Designing a nanobody against a RapZ C-terminal domain

Our target was a RapZ C-terminal domain-containing protein from a Chloroflexota bacterium, and the binder was a nanobody, a single antibody domain. Everything here, structures and binding outcomes alike, came out of a computer model; nothing was measured at the bench.

Here is the target: MLLVVADIDRTAPRCAVSSFGYKHGPNSDADWVVDVRFLDNPFWVPELRPLTGLEEPVREFVMRQAAAGDFIQRLASLLGWTLQRGRDRGHNGLRVAVGCTGGRHRSVVMAEALAQQLRQQGIEVDLRHRDVERPDPR

And here is the starting nanobody: QVQLVESGGGLVQAGGSLRLSCAASGIIFSHAVFAWYRQDPGKQRALVARIISPSLTFYDDSVKGRFTISRDNAKNTVHLQMNSLKPEDTAVYYCNAMDISSEDEYWGQGTQVTVSS

Modelled complex:
Amino acid sequence: MLLVVADIDRTAPRCAVSSFGYKHGPNSDADWVVDVRFLDNPFWVPELRPLTGLEEPVREFVMRQAAAGDFIQRLASLLGWTLQRGRDRGHNGLRVAVGCTGGRHRSVVMAEALAQQLRQQGIEVDLRHRDVERPDPR
Amino acid sequence: QVQLVESGGGLVQAGGSLRLSCAASGIIFSHAVFAWYRQDPGKQRALVARIISPSLTFYDDSVKGRFTISRDNAKNTVHLQMNSLKPEDTAVYYCNAMDISSEDEYWGQGTQVTVSS
């Protein structure tokens, strides 16, 4: 098959998005690692502590911060641009890991928000939450 | 300096209402989570209600449906609307603020609520 294979695959670009907690070890499989510990930590609110970032009260707490939405918008824009450039060269995937301390709250919320924005750009997203079910007693 | 100043306590007959107010200064209001606690003599302070945002609130079971916590970000105030008051609601009520970014916690001086039968 000579050279009929297009350099640009017609399959939608792909992004593997993961969340993790730094205290549970690094994410060594990612192409991009982003730290979201600049956001207020829901752990310190007693009613939020036993919840995860998959639950609405935690998502609301994190996303009420203007920096959360601003960060996701900028990151999704940069990732979308990067994926398009890679697609032009026959590369159509990236692995992005979003980290916070415990990997249960902030990184989960932010990874979910990132995945949603990338999907709105037509990017296929595989989303994993590495540490969301790990207990984090203090 | 952070200051929390409570007002609105007093004496009320059972079945009545009171509205507690807490004026906050010296804190970044948007970074703060606010609560009302009560203290009975010889006991630790107990949570009555907490507010993170207008749609994210928590209540002790004994006050659900009777008390409403609210915050006014423009006026830097937090309120506790206390309806259908019972003698058991008699306590000193404290405004509490936690600045989540600095992990600092602050308390007001307290305001007495007394509910007579």

Residues are counted straight along each chain, so the numbers won't match standard antibody schemes. The starting design sat on a patch made of the target's helices and nearby loops. CDR2 did most of the work. The binder's R50 formed a salt bridge with the target's E47 and lay against P46. I52 nestled among L48, F61 and R64, and L56 covered P57, E60 and F61. F58 rested on E47 and L48, while S53 and S55 both hydrogen-bonded to E60. From CDR3, I100 touched D40, V45 and F61, and E103 hydrogen-bonded to W44. Each design below changed the best version so far, which I'll call the reference.

1. The first mutation was S55G, in CDR2. In the reference, S55 made a hydrogen bond to the target's E60. Here's what S55G was predicted to do to this binder: it lowered affinity. The reference stayed as it was. G55 had no steady contact with the target, and since glycine has no side chain, the likely reason is that E60 lost a partner.

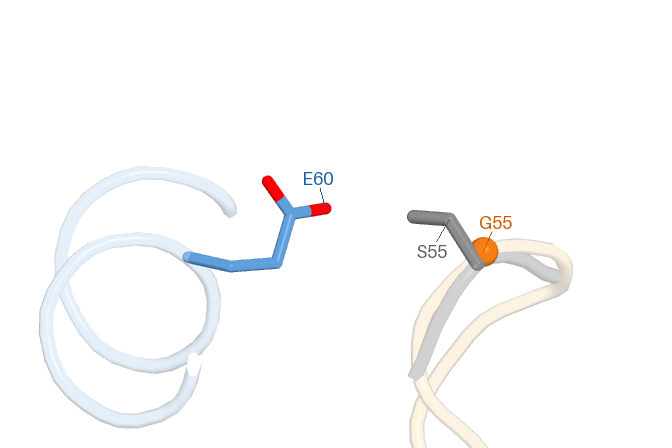
Close-up of S55G with the target's E60; in all close-ups the old side chain is gray, the new one orange and the target's residues blue. The close-ups each come from a single predicted structure, whose polar contacts are dashed; some don't hold up in repeat predictions, and the text doesn't count them.

2. Next came I100V in CDR3, which trimmed a greasy side chain slightly. I100 had been touching the target's D40, V45 and F61. With I100V, the binder was expected to bind about as tightly as before, so the reference was kept. V100 still reached D40 and F61 but let go of V45. Valine is also hydrophobic, which probably explains why so little changed.

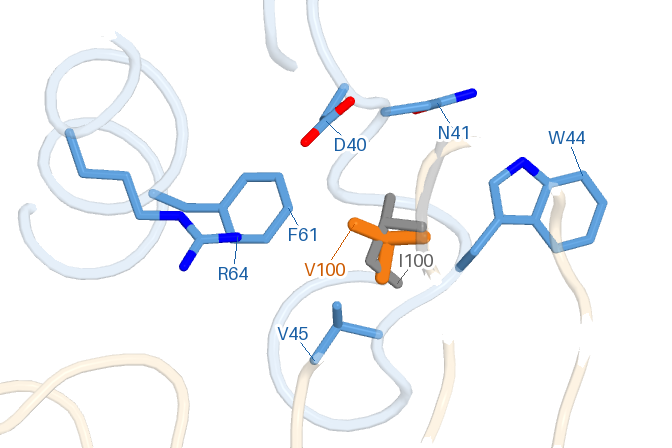
Close-up of I100V with the target's D40, N41, W44, V45, F61 and R64.

3. Design three carried F58Y, at the far end of CDR2, where F58 lay against the target's E47 and L48. The model's entry for F58Y listed its effect on binding as roughly null, and the reference didn't move. Y58 kept E47 but lost L48. Elsewhere, the binder's H31 picked up a hydrogen bond to D40, while I52 came off R64. Tyrosine is still a large aromatic, so the swap was probably a mild one.

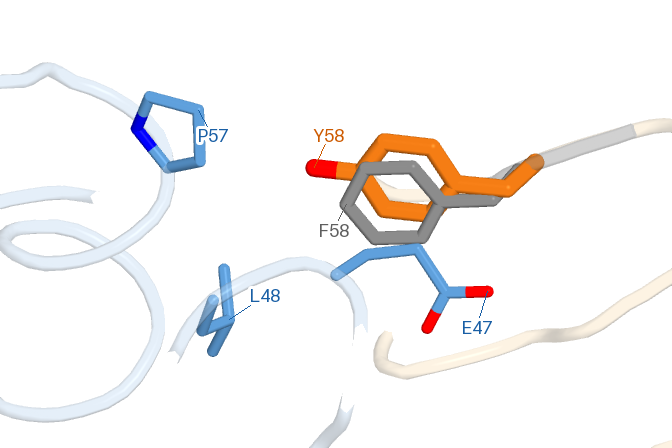
Close-up of F58Y with the target's E47, L48 and P57.

4. Then we turned to I52Q, in the middle of CDR2. I52 was tucked against the target's L48, F61 and R64. Let's talk about I52Q: it was predicted to hurt binding to the target, and by a lot. The reference held. The model couldn't settle on a reliable placement for this variant, so there are no new contacts to read. A plausible reason is that a polar side chain suits this greasy spot poorly.

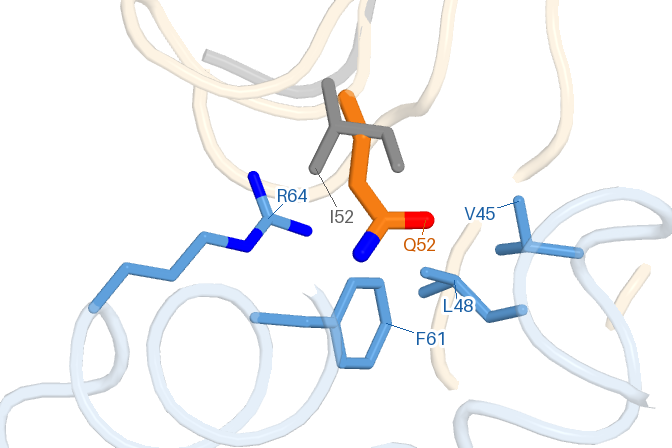
Close-up of I52Q, the variant laid onto the earlier design's pose, with the target's V45, L48, F61 and R64.

5. The same position was tried again with I52D, replacing the same contacts to L48, F61 and R64 with a short, negatively charged side chain. You might hope for a pairing with the positive R64. Here I52D sharply lowered predicted binding, and the reference stayed put. Once more the model gave no trustworthy pose. The likely problem is the same: a hydrophobic contact was replaced by something that prefers water.

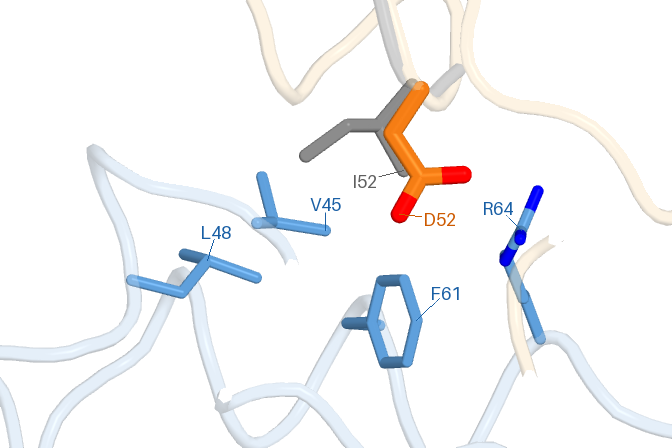
Close-up of I52D, the variant laid onto the earlier design's pose, with the target's V45, L48, F61 and R64.

6. L56I was a subtle one, because leucine and isoleucine have the same atoms in a different arrangement. L56, in CDR2, covered the target's P57, E60 and F61. The short version for L56I: likely worse binding, and no new reference. I56 held on to P57 and E60 but lost F61, and the neighboring I52 came away from R64. The altered shape probably cost hydrophobic contact without offering anything in return.

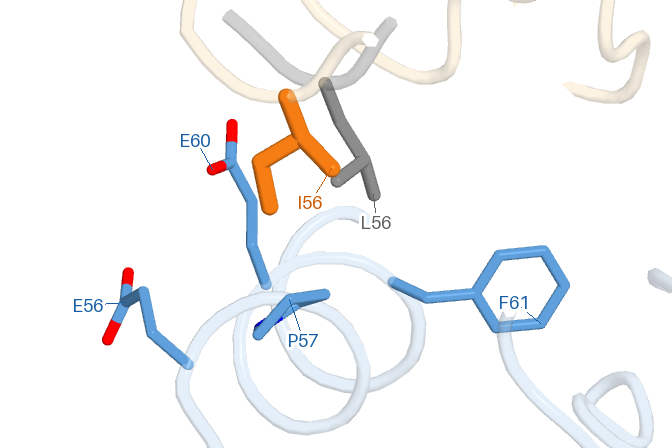
Close-up of L56I with the target's E56, P57, E60 and F61.

7. Now to CDR1, with H31R. In the reference, H31 had no steady contact with the target. Here's what H31R was predicted to do to this binder: it raised affinity. This design became the new reference. R31 made only a slight contact with the target's D40. Opposite charges make that a sensible pairing, but so faint a touch doesn't really account for the gain.

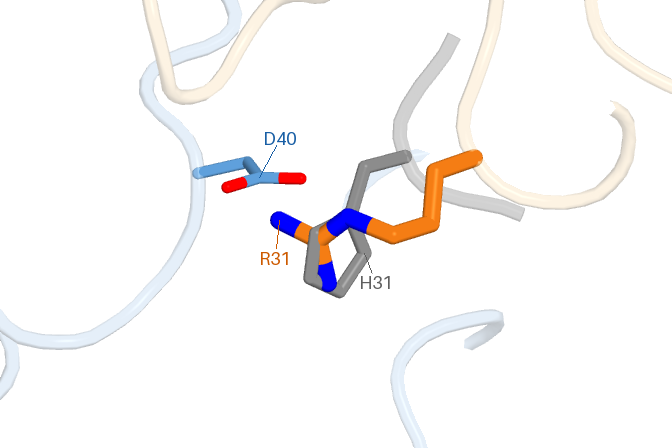
Close-up of H31R with the target's D40.

8. With R31 in place, the next mutation was R50T, at the start of CDR2. R50 held a salt bridge with the target's E47 and also lay against P46. With R50T, the binder was expected to bind far less tightly, and the reference was unchanged. The model had no dependable pose to offer. Threonine is short and uncharged, so it can't replace the salt bridge, and that is the likeliest reason for the drop.

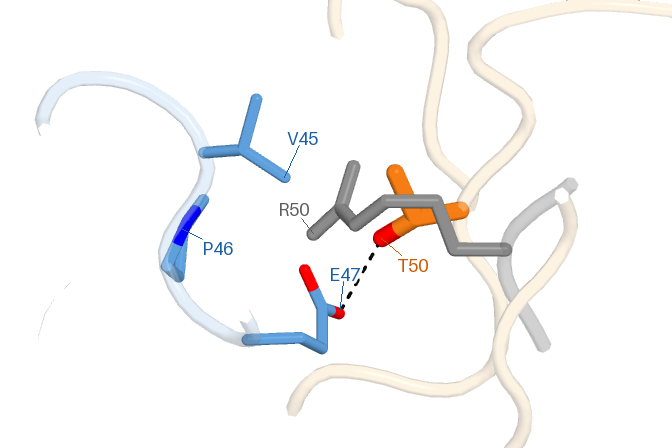
Close-up of R50T with the target's V45, P46 and E47.

9. M98I took us back to CDR3, where M98 only grazed the target's W44. The model's entry for M98I listed its effect on binding as favorable, and this design became the reference. I98 grazed both W44 and P46. Around it, the binder's framework residue L47 settled on E47, while S53 lost its hydrogen bond to E60 and I100 lost V45. With gains and losses mixed like this, the contacts don't explain the improvement.

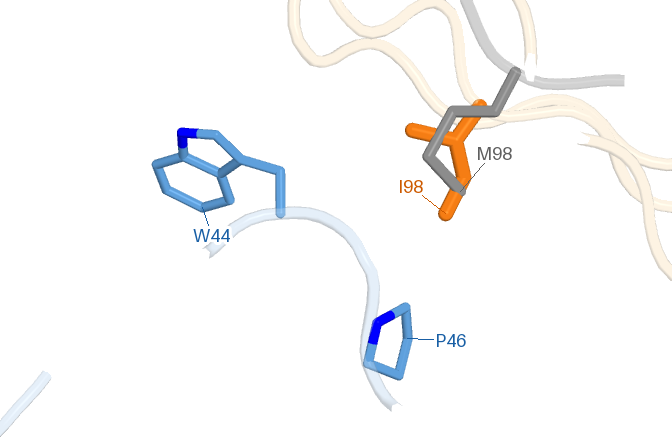
Close-up of M98I with the target's W44 and P46.

10. Position 100 came up again, this time as I100L. In the current reference, I100 touched the target's D40 and F61. Let's talk about I100L: it was predicted to help binding to the target, and it was carried forward as the new reference. L100 touched the same two residues, and I52 regained its contact with R64. Leucine's different shape may simply have suited the site better, though the contact changes are small.

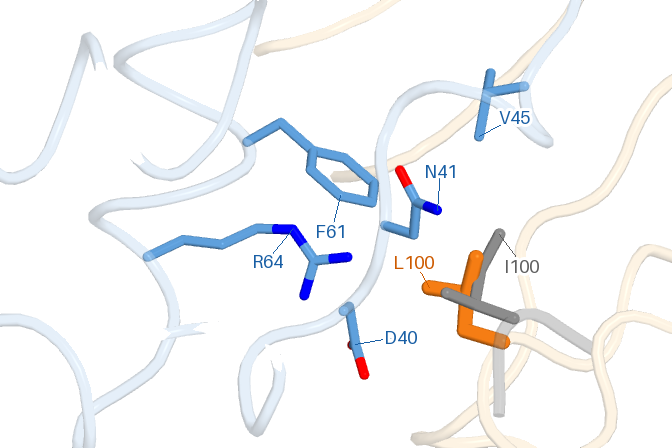
Close-up of I100L with the target's D40, N41, V45, F61 and R64.

11. R50Y put a large aromatic side chain where R50 had been lying against the target's P46 and E47, with its salt bridge to E47. Here R50Y lowered predicted binding severely, and the reference stayed. Again there was no pose worth trusting. Tyrosine has plenty of bulk but no positive charge, which suggests that size alone can't stand in for arginine opposite E47.

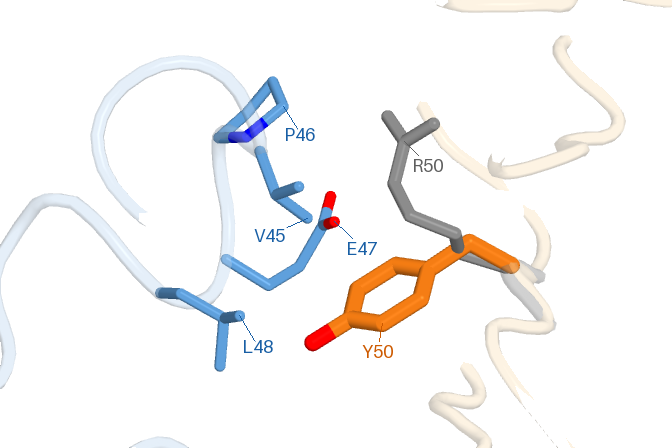
Close-up of R50Y, the variant laid onto the earlier design's pose, with the target's V45, P46, E47 and L48.

12. Back at position 55, S55I swapped a small polar residue for a larger greasy one, giving up the hydrogen bond to the target's E60. The short version for S55I: likely little or no change, so the reference was kept. I55 lay against E60 instead. Its added bulk may have made up for the missing hydrogen bond by keeping E60 covered.

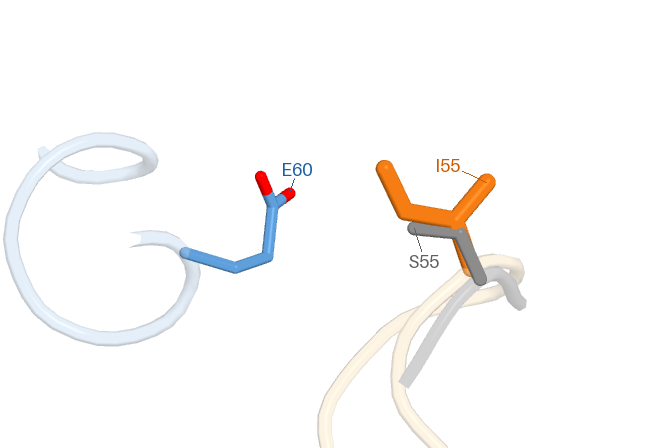
Close-up of S55I with the target's E60.

13. E103N sat late in CDR3, where E103 both hydrogen-bonded to the target's W44 and rested against it. Here's what E103N was predicted to do to this binder: it left affinity about unchanged. The reference remained. N103 lost the hydrogen bond but still lay against W44, so that remaining contact was probably enough at this spot.

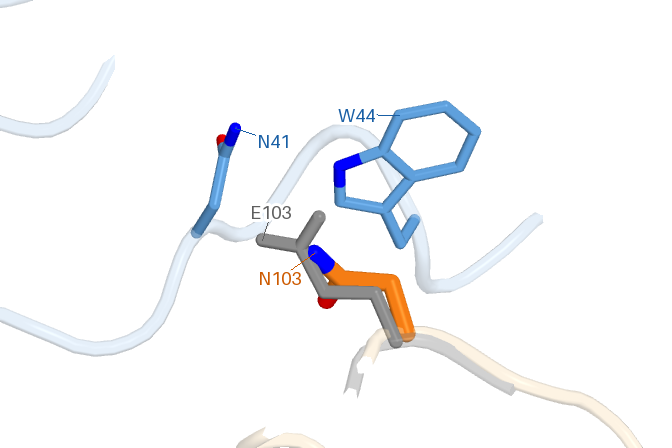
Close-up of E103N with the target's N41 and W44.

14. Position 52 returned with I52N. By now I52 was touching the target's F61 and R64. With I52N, the binder was expected to bind far less tightly, and the reference stood. This time there was a pose to look at: N52 still touched F61 and even gained a hydrogen bond to R64, while L47 came off E47. The new hydrogen bond evidently didn't make up for losing a hydrophobic side chain here.

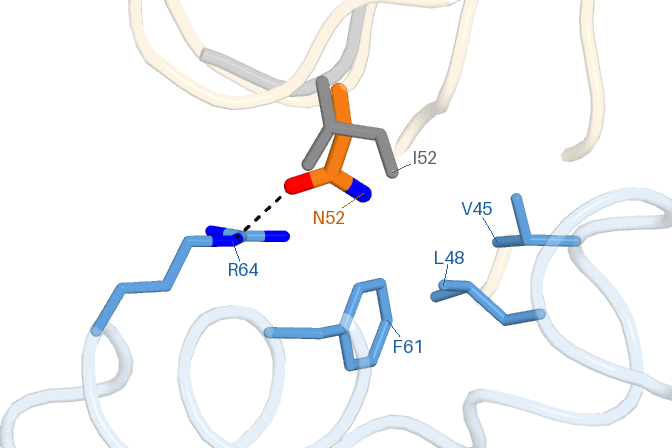
Close-up of I52N with the target's V45, L48, F61 and R64.

15. L56N made a bigger chemical jump than the earlier change at this position, removing a greasy residue from the target's P57, E60 and F61. The model's entry for L56N listed its effect on binding as close to null, and the reference was kept. N56 lost F61 but hydrogen-bonded to E60 and to the backbone of P57. Nearby, S53 gained a hydrogen bond to E60 as S55 lost its own, F58 reached P57, and I52 left R64. The new polar contacts probably offset the lost greasy one.

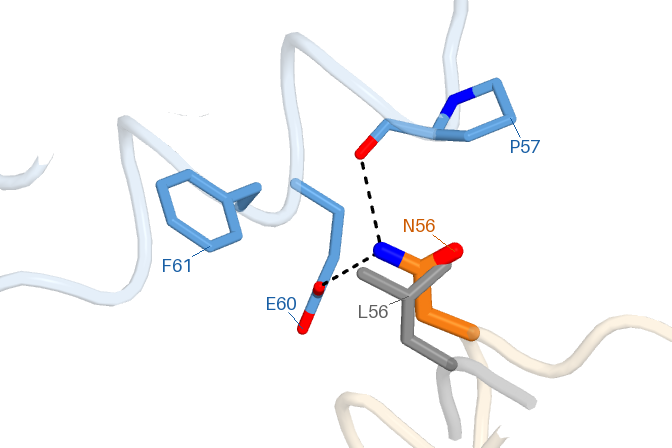
Close-up of L56N with the target's P57, E60 and F61.

16. L100N tested a polar side chain in CDR3, where L100 touched the target's D40 and F61. Let's talk about L100N: it was predicted to hurt binding to the target badly, and the reference didn't change. The model found no convincing pose. Asparagine is much less hydrophobic than leucine, and that is the probable reason.

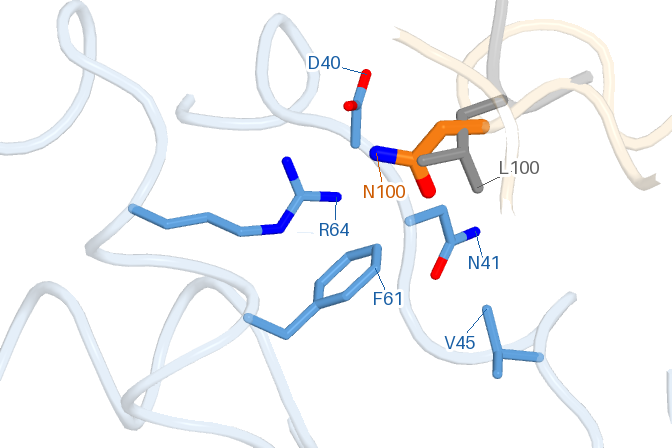
Close-up of L100N, the variant laid onto the earlier design's pose, with the target's D40, N41, V45, F61 and R64.

17. R31N revisited CDR1. In the current reference, R31 formed a full salt bridge with the target's D40. Here R31N kept predicted binding about steady, so the reference stayed. N31 had no steady contact with the target at all. That's a useful surprise: the salt bridge looked good in the model, yet losing it cost little in this context.

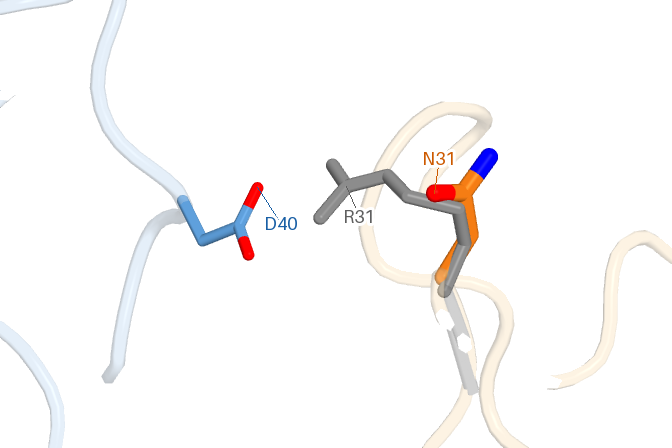
Close-up of R31N with the target's D40.

18. Last came L100W, which put the largest natural side chain where L100 met the target's D40 and F61. The short version for L100W: likely much worse binding, with the reference kept. W100 touched D40, F61 and also R64, but I52 lost R64 and L56 lost F61. Tryptophan was probably too bulky here, gaining a contact of its own while its neighbors lost theirs.

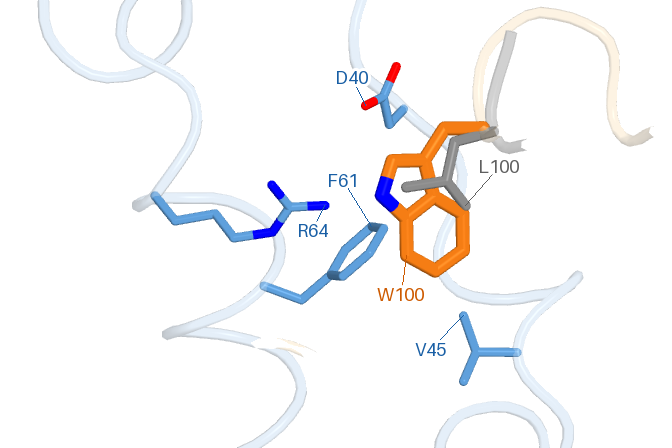
Close-up of L100W with the target's D40, V45, F61 and R64.

So the best design overall was the one with H31R, M98I and I100L together, predicted to bind far better than the start.

Its sequence: QVQLVESGGGLVQAGGSLRLSCAASGIIFSRAVFAWYRQDPGKQRALVARIISPSLTFYDDSVKGRFTISRDNAKNTVHLQMNSLKPEDTAVYYCNAIDLSSEDEYWGQGTQVTVSS

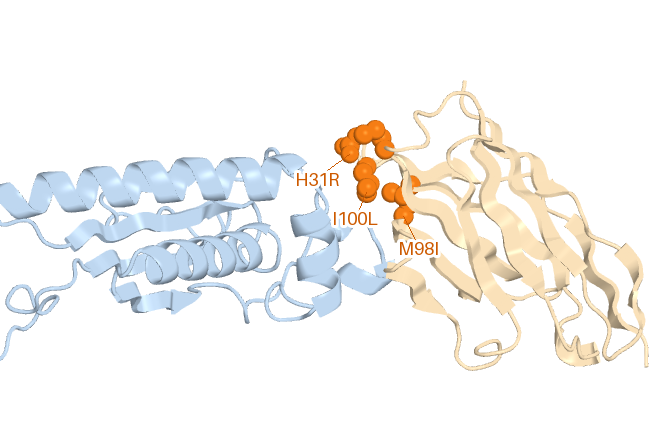
The whole final complex, with the target pale blue, the binder pale orange and the side chains that differ from the start shown as orange spheres.

What does this target want from a binder? The predictions favor a firm center in CDR2. Position 50 should stay arginine, facing the target's E47; neither a small nor a large uncharged replacement was tolerated. Position 52 should stay hydrophobic, against F61 and R64, because every polar residue tried there was predicted to fail heavily, even one that hydrogen-bonded to R64.

Position 100, in CDR3, favors a mid-sized greasy side chain, with leucine ahead of isoleucine, and valine about level with isoleucine. Avoid polar asparagine and bulky tryptophan there.

The edges are more forgiving. Position 55 needs some side chain against E60, whether serine or isoleucine, but not glycine. Position 56 accepts leucine, or asparagine with its hydrogen bonds, better than isoleucine. Tyrosine can replace phenylalanine at 58, and asparagine can replace glutamate at 103, where contact with W44 remained.

Two lessons deserve caution. Isoleucine was favored over methionine at 98, but the contacts don't say why. Arginine was favored over histidine at 31, yet asparagine later did about as well, so a charge facing D40 isn't clearly required.